Client: Here are my two sequences.

Target, an HTH tetR-type domain-containing protein from Micrococcales, or possibly one domain of it: MSAREASKRERTVRIQQAAERLLRTRSIEDVTTREVAEEAGVGEATLFRYIGSKHELLFMVYGNRMDELLSAIEQHDAMTAIAAASAPKTGEHYLDRILNAYRTRCDFYLENPENAAIYLRAGFDTKNPGRGRNLAQGDRSIRLTTAILTDGQAEGVLDSRVEPRLVAQNCHAIYMHEIDRTPTRGYAPDTIWDRVRPRLHAQLDLLVIGRP

Starting minibinder: SLKELRLELFLLVKKFIEKHGKPKDKKAMKAVEKEYKKLVKEGKDDEGVKILHKESYKVFKEFMKQ

A model of the two together, with the target as the first chain:
Amino acid sequence: MSAREASKRERTVRIQQAAERLLRTRSIEDVTTREVAEEAGVGEATLFRYIGSKHELLFMVYGNRMDELLSAIEQHDAMTAIAAASAPKTGEHYLDRILNAYRTRCDFYLENPENAAIYLRAGFDTKNPGRGRNLAQGDRSIRLTTAILTDGQAEGVLDSRVEPRLVAQNCHAIYMHEIDRTPTRGYAPDTIWDRVRPRLHAQLDLLVIGRP
Amino acid sequence: SLKELRLELFLLVKKFIEKHGKPKDKKAMKAVEKEYKKLVKEGKDDEGVKILHKESYKVFKEFMKQ
């Protein structure tokens, strides 16, 4: 790695860290590129060589945070499955794993609802050249939910007549839709889980075998 | 929150290694906890929880290779 490449990488890291600190507590609308440049110890012109817009900073920070969140969710679920492997499991076990994953996503949203919503909506913006990352992260969540449902079907505790990927896609759509509904219906952001949870139950409860 | 999820994951790994791990795995888990405590003493709680999660999960993965 050349000295030029090392210096560029160092500035990239400083810019990332500065944006992370500023966006932790502040809306992207209230942060200026000048503030980010000052926090990172770079000139504003230099900052624009690394990013094309203020929103690219948000996409970088939240993209990285979502990757970390998804890895932790996936690993936590794997450990939950291993801990439960020595005994027969109920349909409720599988539903609870899905609910926990989406509750954790709701907690992430609540850390800064405005910024999180902007990031999540960017995946639907066909003019956003970086939307592939958003889409891939959604696909990770859908794959995890699909795997959980498939395992419940294989154990005979979830209805195997339904296509688990379609159910997983519906669960993800519920979560994403409630994020969008928050500002458009005037809901308080901290009601997000209280709105997502019952809708996930409406989707999932019918799958459990042996319920009256 | 991510911090709470990481702590929960660490506790699950710790229980698993205490039950199933070999002495080397248990020693590795103790080293992870020692590093966590050092970071907490330095006022780096969030970094400490991240280390707790990532390093303990590495111990788990290494155990599962065997």

Where do they meet?

Consultant: On a helical surface of the target, running from Glu68 to Ala83 and extending toward Asp107. The structures and binding effects I describe are a model's plausible guesses, not measurements. The binder has 66 residues, and every residue I name with a higher number is the target's.

The binder's first helix lays Leu2 against Leu69, Leu5 against Ala72, Ile73 and His76, and Leu12, Val13 and Phe16 around Met79. Its third helix supplies His53, Tyr57 and Phe60. Arg6 and Lys50 form salt bridges with Glu68.

Client: What happens with the mutations E8M and H53Y?

Consultant: That candidate is predicted to bind much more weakly. Glu8 hydrogen-bonds to His76, while His53 rests on Ala72 and hydrogen-bonds to Gln75. Methionine cannot replace a carboxylate's bonding, and tyrosine needs more room than histidine. Either could matter, but the candidate has no reliable placement to inspect.

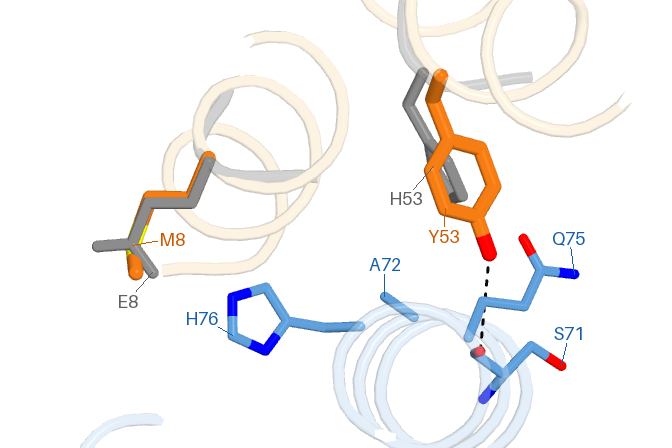
H53Y and E8M near target Ala72, Gln75 and His76, with old side chains gray, new ones orange and target residues blue. Dashes in these pictures mark polar contacts in a single prediction; the text counts only contacts that most of the models share.

Client: And L12M with V13E, in the first helix?

Consultant: A large predicted loss. Both positions keep their partners, yet the Lys50 salt bridge disappears and Leu9 and Tyr57 change contacts. Glu13 puts a charge against nonpolar Met79, which may be costly, though I cannot separate that from Met12's effect.

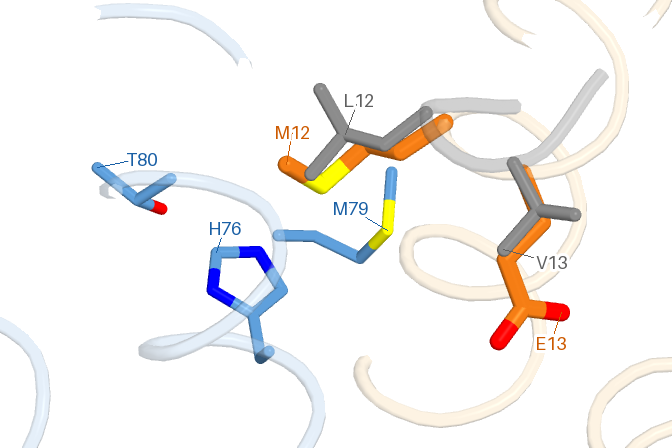
L12M and V13E beside target His76, Met79 and Thr80.

Client: How about L9H and Y57T?

Consultant: This pair is predicted to bind more tightly, and it becomes the parent sequence, the best so far and the base for further mutations. His9 keeps leucine's contacts with Gln75 and His76 and adds Met79. The smaller Thr57 gives up Met79 and only grazes Gln75. A polar ring may suit this partly polar patch, although either mutation could be responsible.

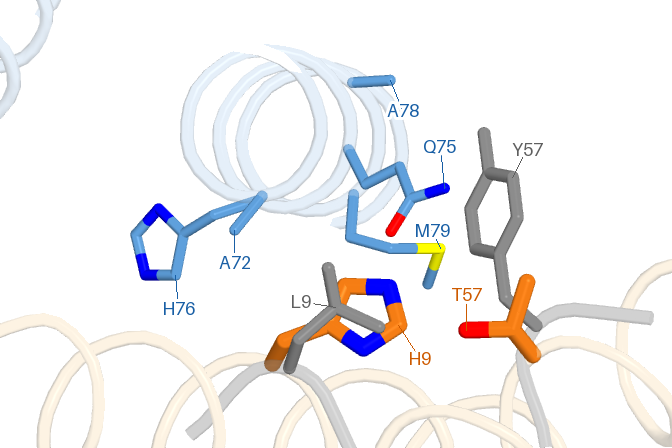
L9H and Y57T around target Gln75, His76 and Met79.

Client: What do R6K and E8R do?

Consultant: They bring a large predicted loss, leaving the binder's position uncertain. In the parent sequence, Arg6 leans on Glu68 and pairs with its charge. Lysine stays positive but has less reach, while Arg8 reverses the charge facing His76 and removes a hydrogen-bond acceptor.

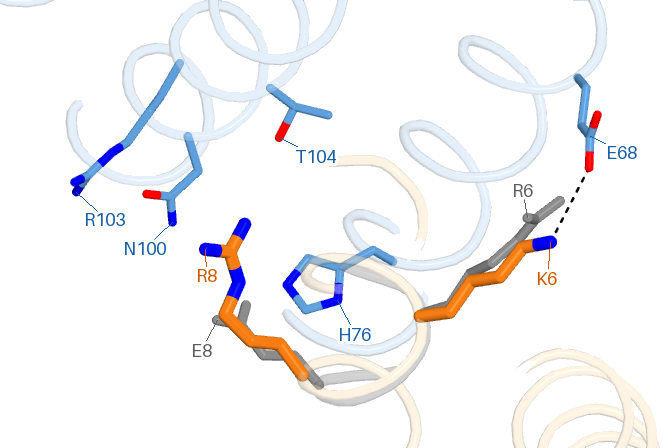
R6K and E8R with target Glu68, His76 and Arg103.

Client: Suppose we take F16L and H53N.

Consultant: Predicted binding is far weaker. Leu16 touches Ala83 instead of Ile82, and Asn53 merely brushes Gln75, where histidine makes a hydrogen bond. Both replacements are smaller, so insufficient reach is a plausible explanation.

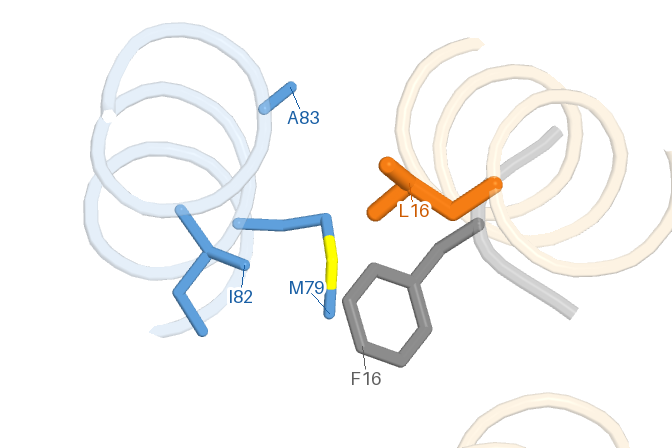
F16L beside target Met79, Ile82 and Ala83.

Client: What about S1T with L12I?

Consultant: The predicted loss is large. Thr1, at the binder's tip, keeps the backbone hydrogen bond to Asp107 but loses serine's additional packing there. Ile12 still meets Met79. Such small contact changes do not explain the drop.

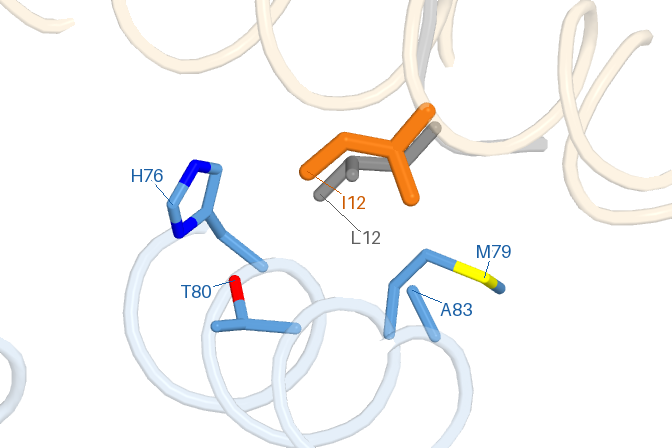
L12I near target His76, Met79 and Thr80.

Client: How does a candidate with L5Y and E8I fare?

Consultant: It is expected to bind much more weakly, and no dependable complex emerges. Leu5 nestles among Ala72, Ile73 and His76, where a tyrosine ring may be too bulky. Isoleucine at position 8 also cannot hydrogen-bond to His76 as glutamate does.

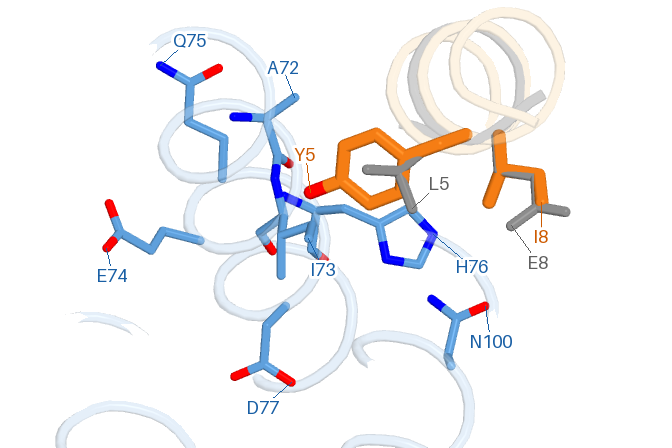
L5Y and E8I overlaid on the parent complex, near target Ala72, Ile73 and His76.

Client: And E8M paired with F16L?

Consultant: A large predicted loss, with no trustworthy arrangement. The mutations remove the carboxylate bonded to His76 and the ring resting on Ile82. Each also appears in an earlier unfavorable pair, which casts suspicion on both without isolating either.

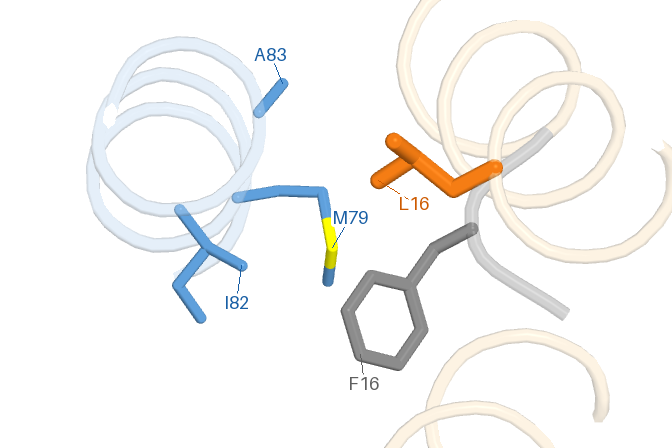
F16L with target Met79, Ile82 and Ala83.

Client: What comes of F16Y and H53Q?

Consultant: A predicted gain, so both enter the parent sequence. Tyr16 keeps an aromatic ring on Ile82 and also covers Met79. Gln53 trades histidine's hydrogen bond with Gln75 for one to the Ala72 backbone, and sits against that residue. Leu5 now reaches Thr104 too, and Glu4 is no longer close to the like-charged Asp107, although Leu2 and Arg6 lose some contact with Glu68. Glutamine's length may let its amide reach the backbone, but the gain belongs to the pair.

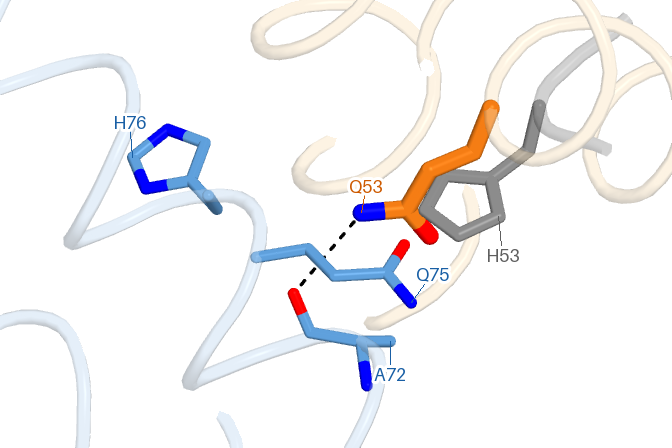
H53Q beside target Ala72, Gln75 and His76.

Client: What if we add H9N and F60Y?

Consultant: That is predicted to bind far more weakly. Asn9 gains hydrogen bonds to the Ala72 backbone and His76 but lets go of Met79. Gln53 switches from Ala72 to Gln75, and Leu5 loses Thr104. Tyr60 keeps phenylalanine's contacts with Met79 and Ile82. New hydrogen bonds apparently need not compensate for disturbing existing contacts.

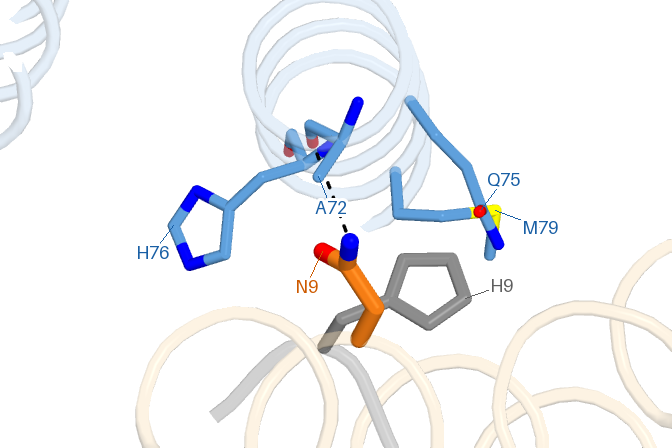
H9N among target Ala72, Gln75, His76 and Met79.

Client: How do L5S and E8W compare?

Consultant: They give a large predicted loss, and the binder finds no convincing position. Serine is probably too small and polar to fill Leu5's place among Ala72, Ile73, His76 and Thr104. Tryptophan meanwhile substitutes a bulky ring for the acid facing His76.

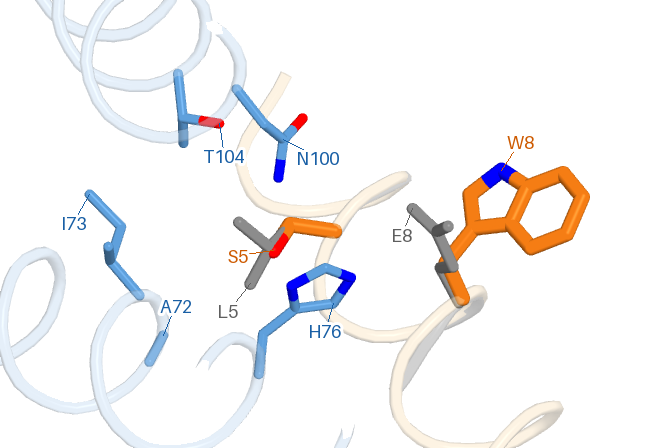
L5S and E8W overlaid on the parent complex, near target Ile73, His76 and Thr104.

Client: And E8D with V49A?

Consultant: The candidate is predicted to bind more tightly and becomes the parent sequence. Asp8 retains the hydrogen bond to His76 and now also fits against it, perhaps because the shorter chain holds the carboxylate more snugly. Neither valine nor alanine at position 49, in the third helix, touches the target consistently. That makes Asp8 the easier explanation, though an indirect contribution from Ala49 remains possible.

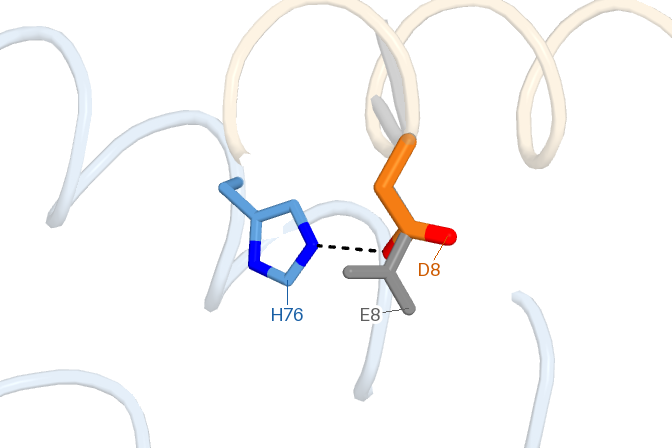
E8D beside target His76.

Client: What is the effect of H9E and Q53M?

Consultant: Much weaker predicted binding, with the complex left unresolved. Glutamate replaces the ring lying across Gln75, His76 and Met79 with a negative charge. Methionine is about as long as glutamine but lacks the amide that donates a hydrogen bond to Ala72's backbone. Either change could be damaging.

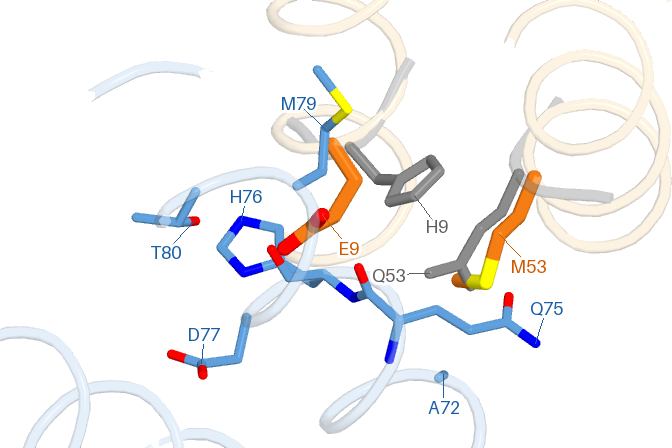
H9E and Q53M overlaid on the parent complex, around target Ala72, Gln75, His76 and Met79.

Client: Consider Q53N and F60L, both in the third helix.

Consultant: They produce a predicted loss. Asn53 keeps the amide but loses the Ala72 bond and only skims Gln75. Leu60 scarcely reaches Met79 and Ile82, which phenylalanine covers, and Leu12 loses contact with Thr80. Both new side chains seem too short for their jobs.

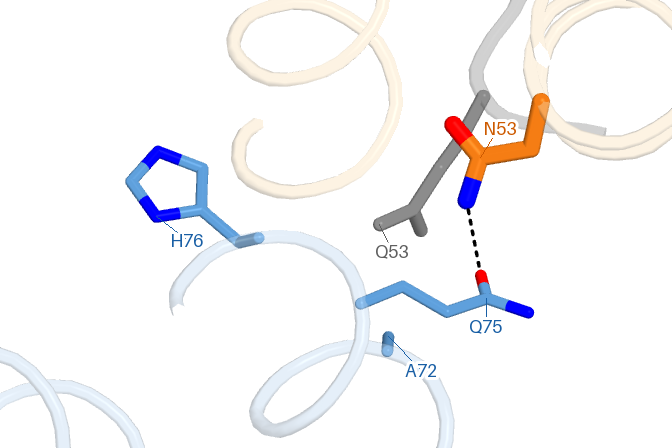
Q53N near target Ala72, Gln75 and His76.

Client: What about L5Y alongside T57I?

Consultant: This is expected to bind far more weakly, and its placement is unreliable. Thr57 has only a glancing contact with Gln75 to lose, whereas Leu5 is surrounded by target residues. Tyr5 features in both this loss and an earlier one, so crowding there is my suspicion, without clearing Ile57.

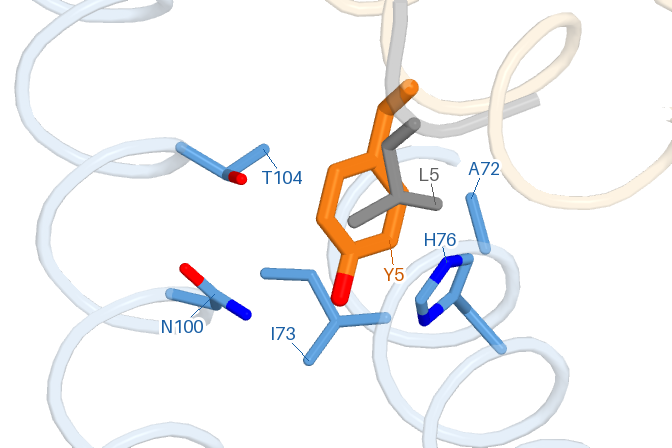
L5Y among target Ala72, Ile73, His76 and Thr104.

Client: And D8Q with F60W?

Consultant: The prediction is for weaker binding. Neutral Gln8 loses aspartate's hydrogen bond and makes only slight contact with His76 and Asn100. Trp60 still lies on Met79 and Ile82. His9 gains a hydrogen bond to His76, and Leu12 and Tyr16 reach Ala83, but these additions seemingly cannot offset losing the acid or accommodating the larger ring.

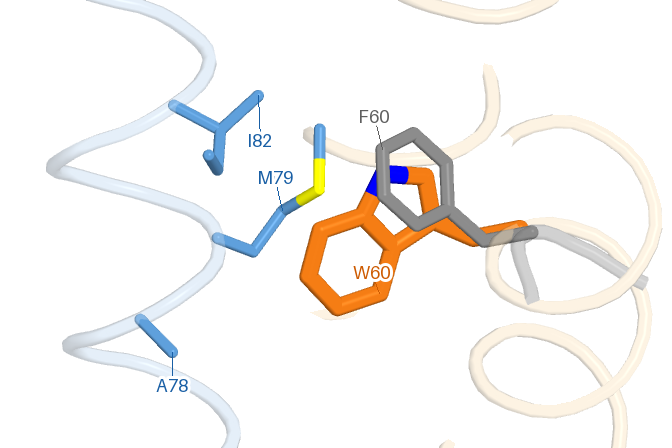
F60W beside target Ala78, Met79 and Ile82.

Client: Where do L2F and R6Y lead?

Consultant: To a large predicted loss. Phe2 keeps Leu69 and adds Phe108, while Tyr6 settles on Ala72 and gives up arginine's salt bridge with Glu68. Glu4 gains a salt bridge with Arg103, and Thr57 a hydrogen bond to Gln75. The Glu68 pairing may outweigh all these, though the contacts alone cannot establish that.

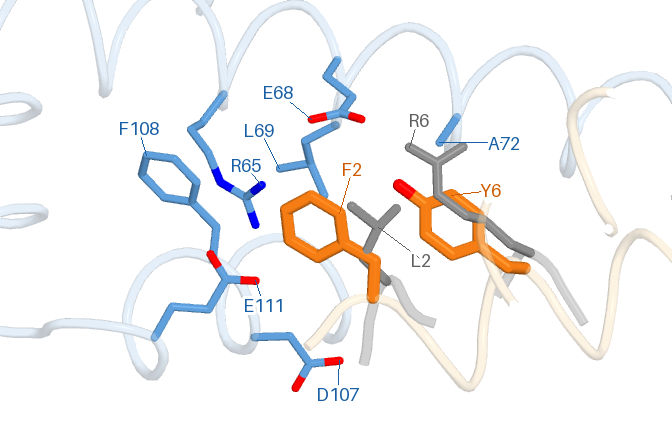
L2F and R6Y around target Glu68, Leu69, Ala72 and Phe108.

Client: How about L5E and L12K?

Consultant: That candidate is predicted to bind much more weakly, with no credible docking arrangement. Charges replace the leucine beside Ala72 and Ile73 and the one against Met79 and Thr80. Burying either charge would probably cost favorable interactions with water.

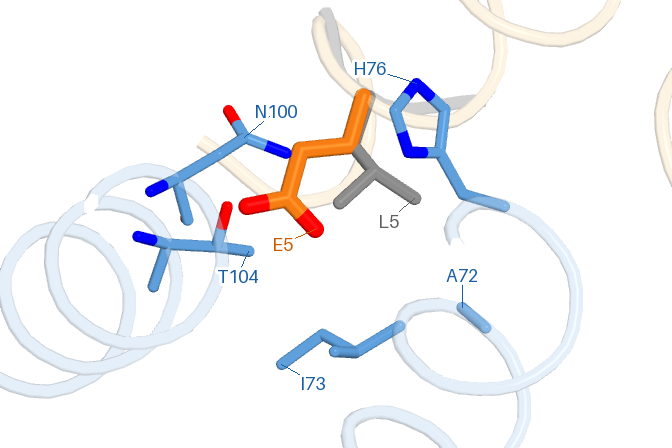
L5E overlaid on the parent complex, among target Ala72, Ile73, His76 and Thr104.

Client: Which design comes out best overall?

Consultant: The one carrying L9H, Y57T, F16Y, H53Q, E8D and V49A. It is predicted to bind far more tightly than the start, and its interface is modelled with confidence.

Its sequence is: SLKELRLDHFLLVKKYIEKHGKPKDKKAMKAVEKEYKKLVKEGKDDEGAKILQKESTKVFKEFMKQ

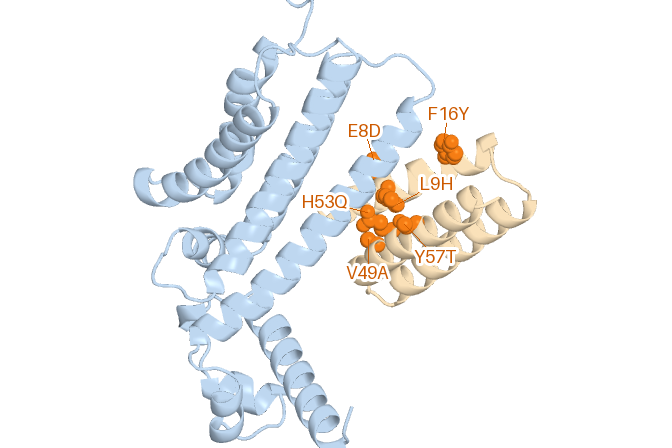
The whole final complex, with the target pale blue, the binder pale orange and side chains that differ from the start as orange spheres.

Client: So what does this target want from a binder?

Consultant: Since the mutations come in pairs, preferences at single positions are inferences. The predictions favor a nonpolar core along the first helix, with Leu5 among Ala72, Ile73, His76 and Thr104, and Leu12 and Val13 on Met79. Aromatic rings at positions 16 and 60, tyrosine and phenylalanine in the best design, cover Met79 and Ile82.

Around that core, they favor well-placed polar groups: an acid at position 8, preferably aspartate, for His76; histidine at 9 across Gln75, His76 and Met79; glutamine at 53 for the Ala72 backbone; and Arg6 and Lys50 for Glu68. Position 57 appears not to need a large side chain.

They argue against resizing Leu5, placing charges at 5, 12 or 13, removing the acid at 8, shrinking 16, 53 or 60, and trading the salt bridges with Glu68 for extra contacts elsewhere.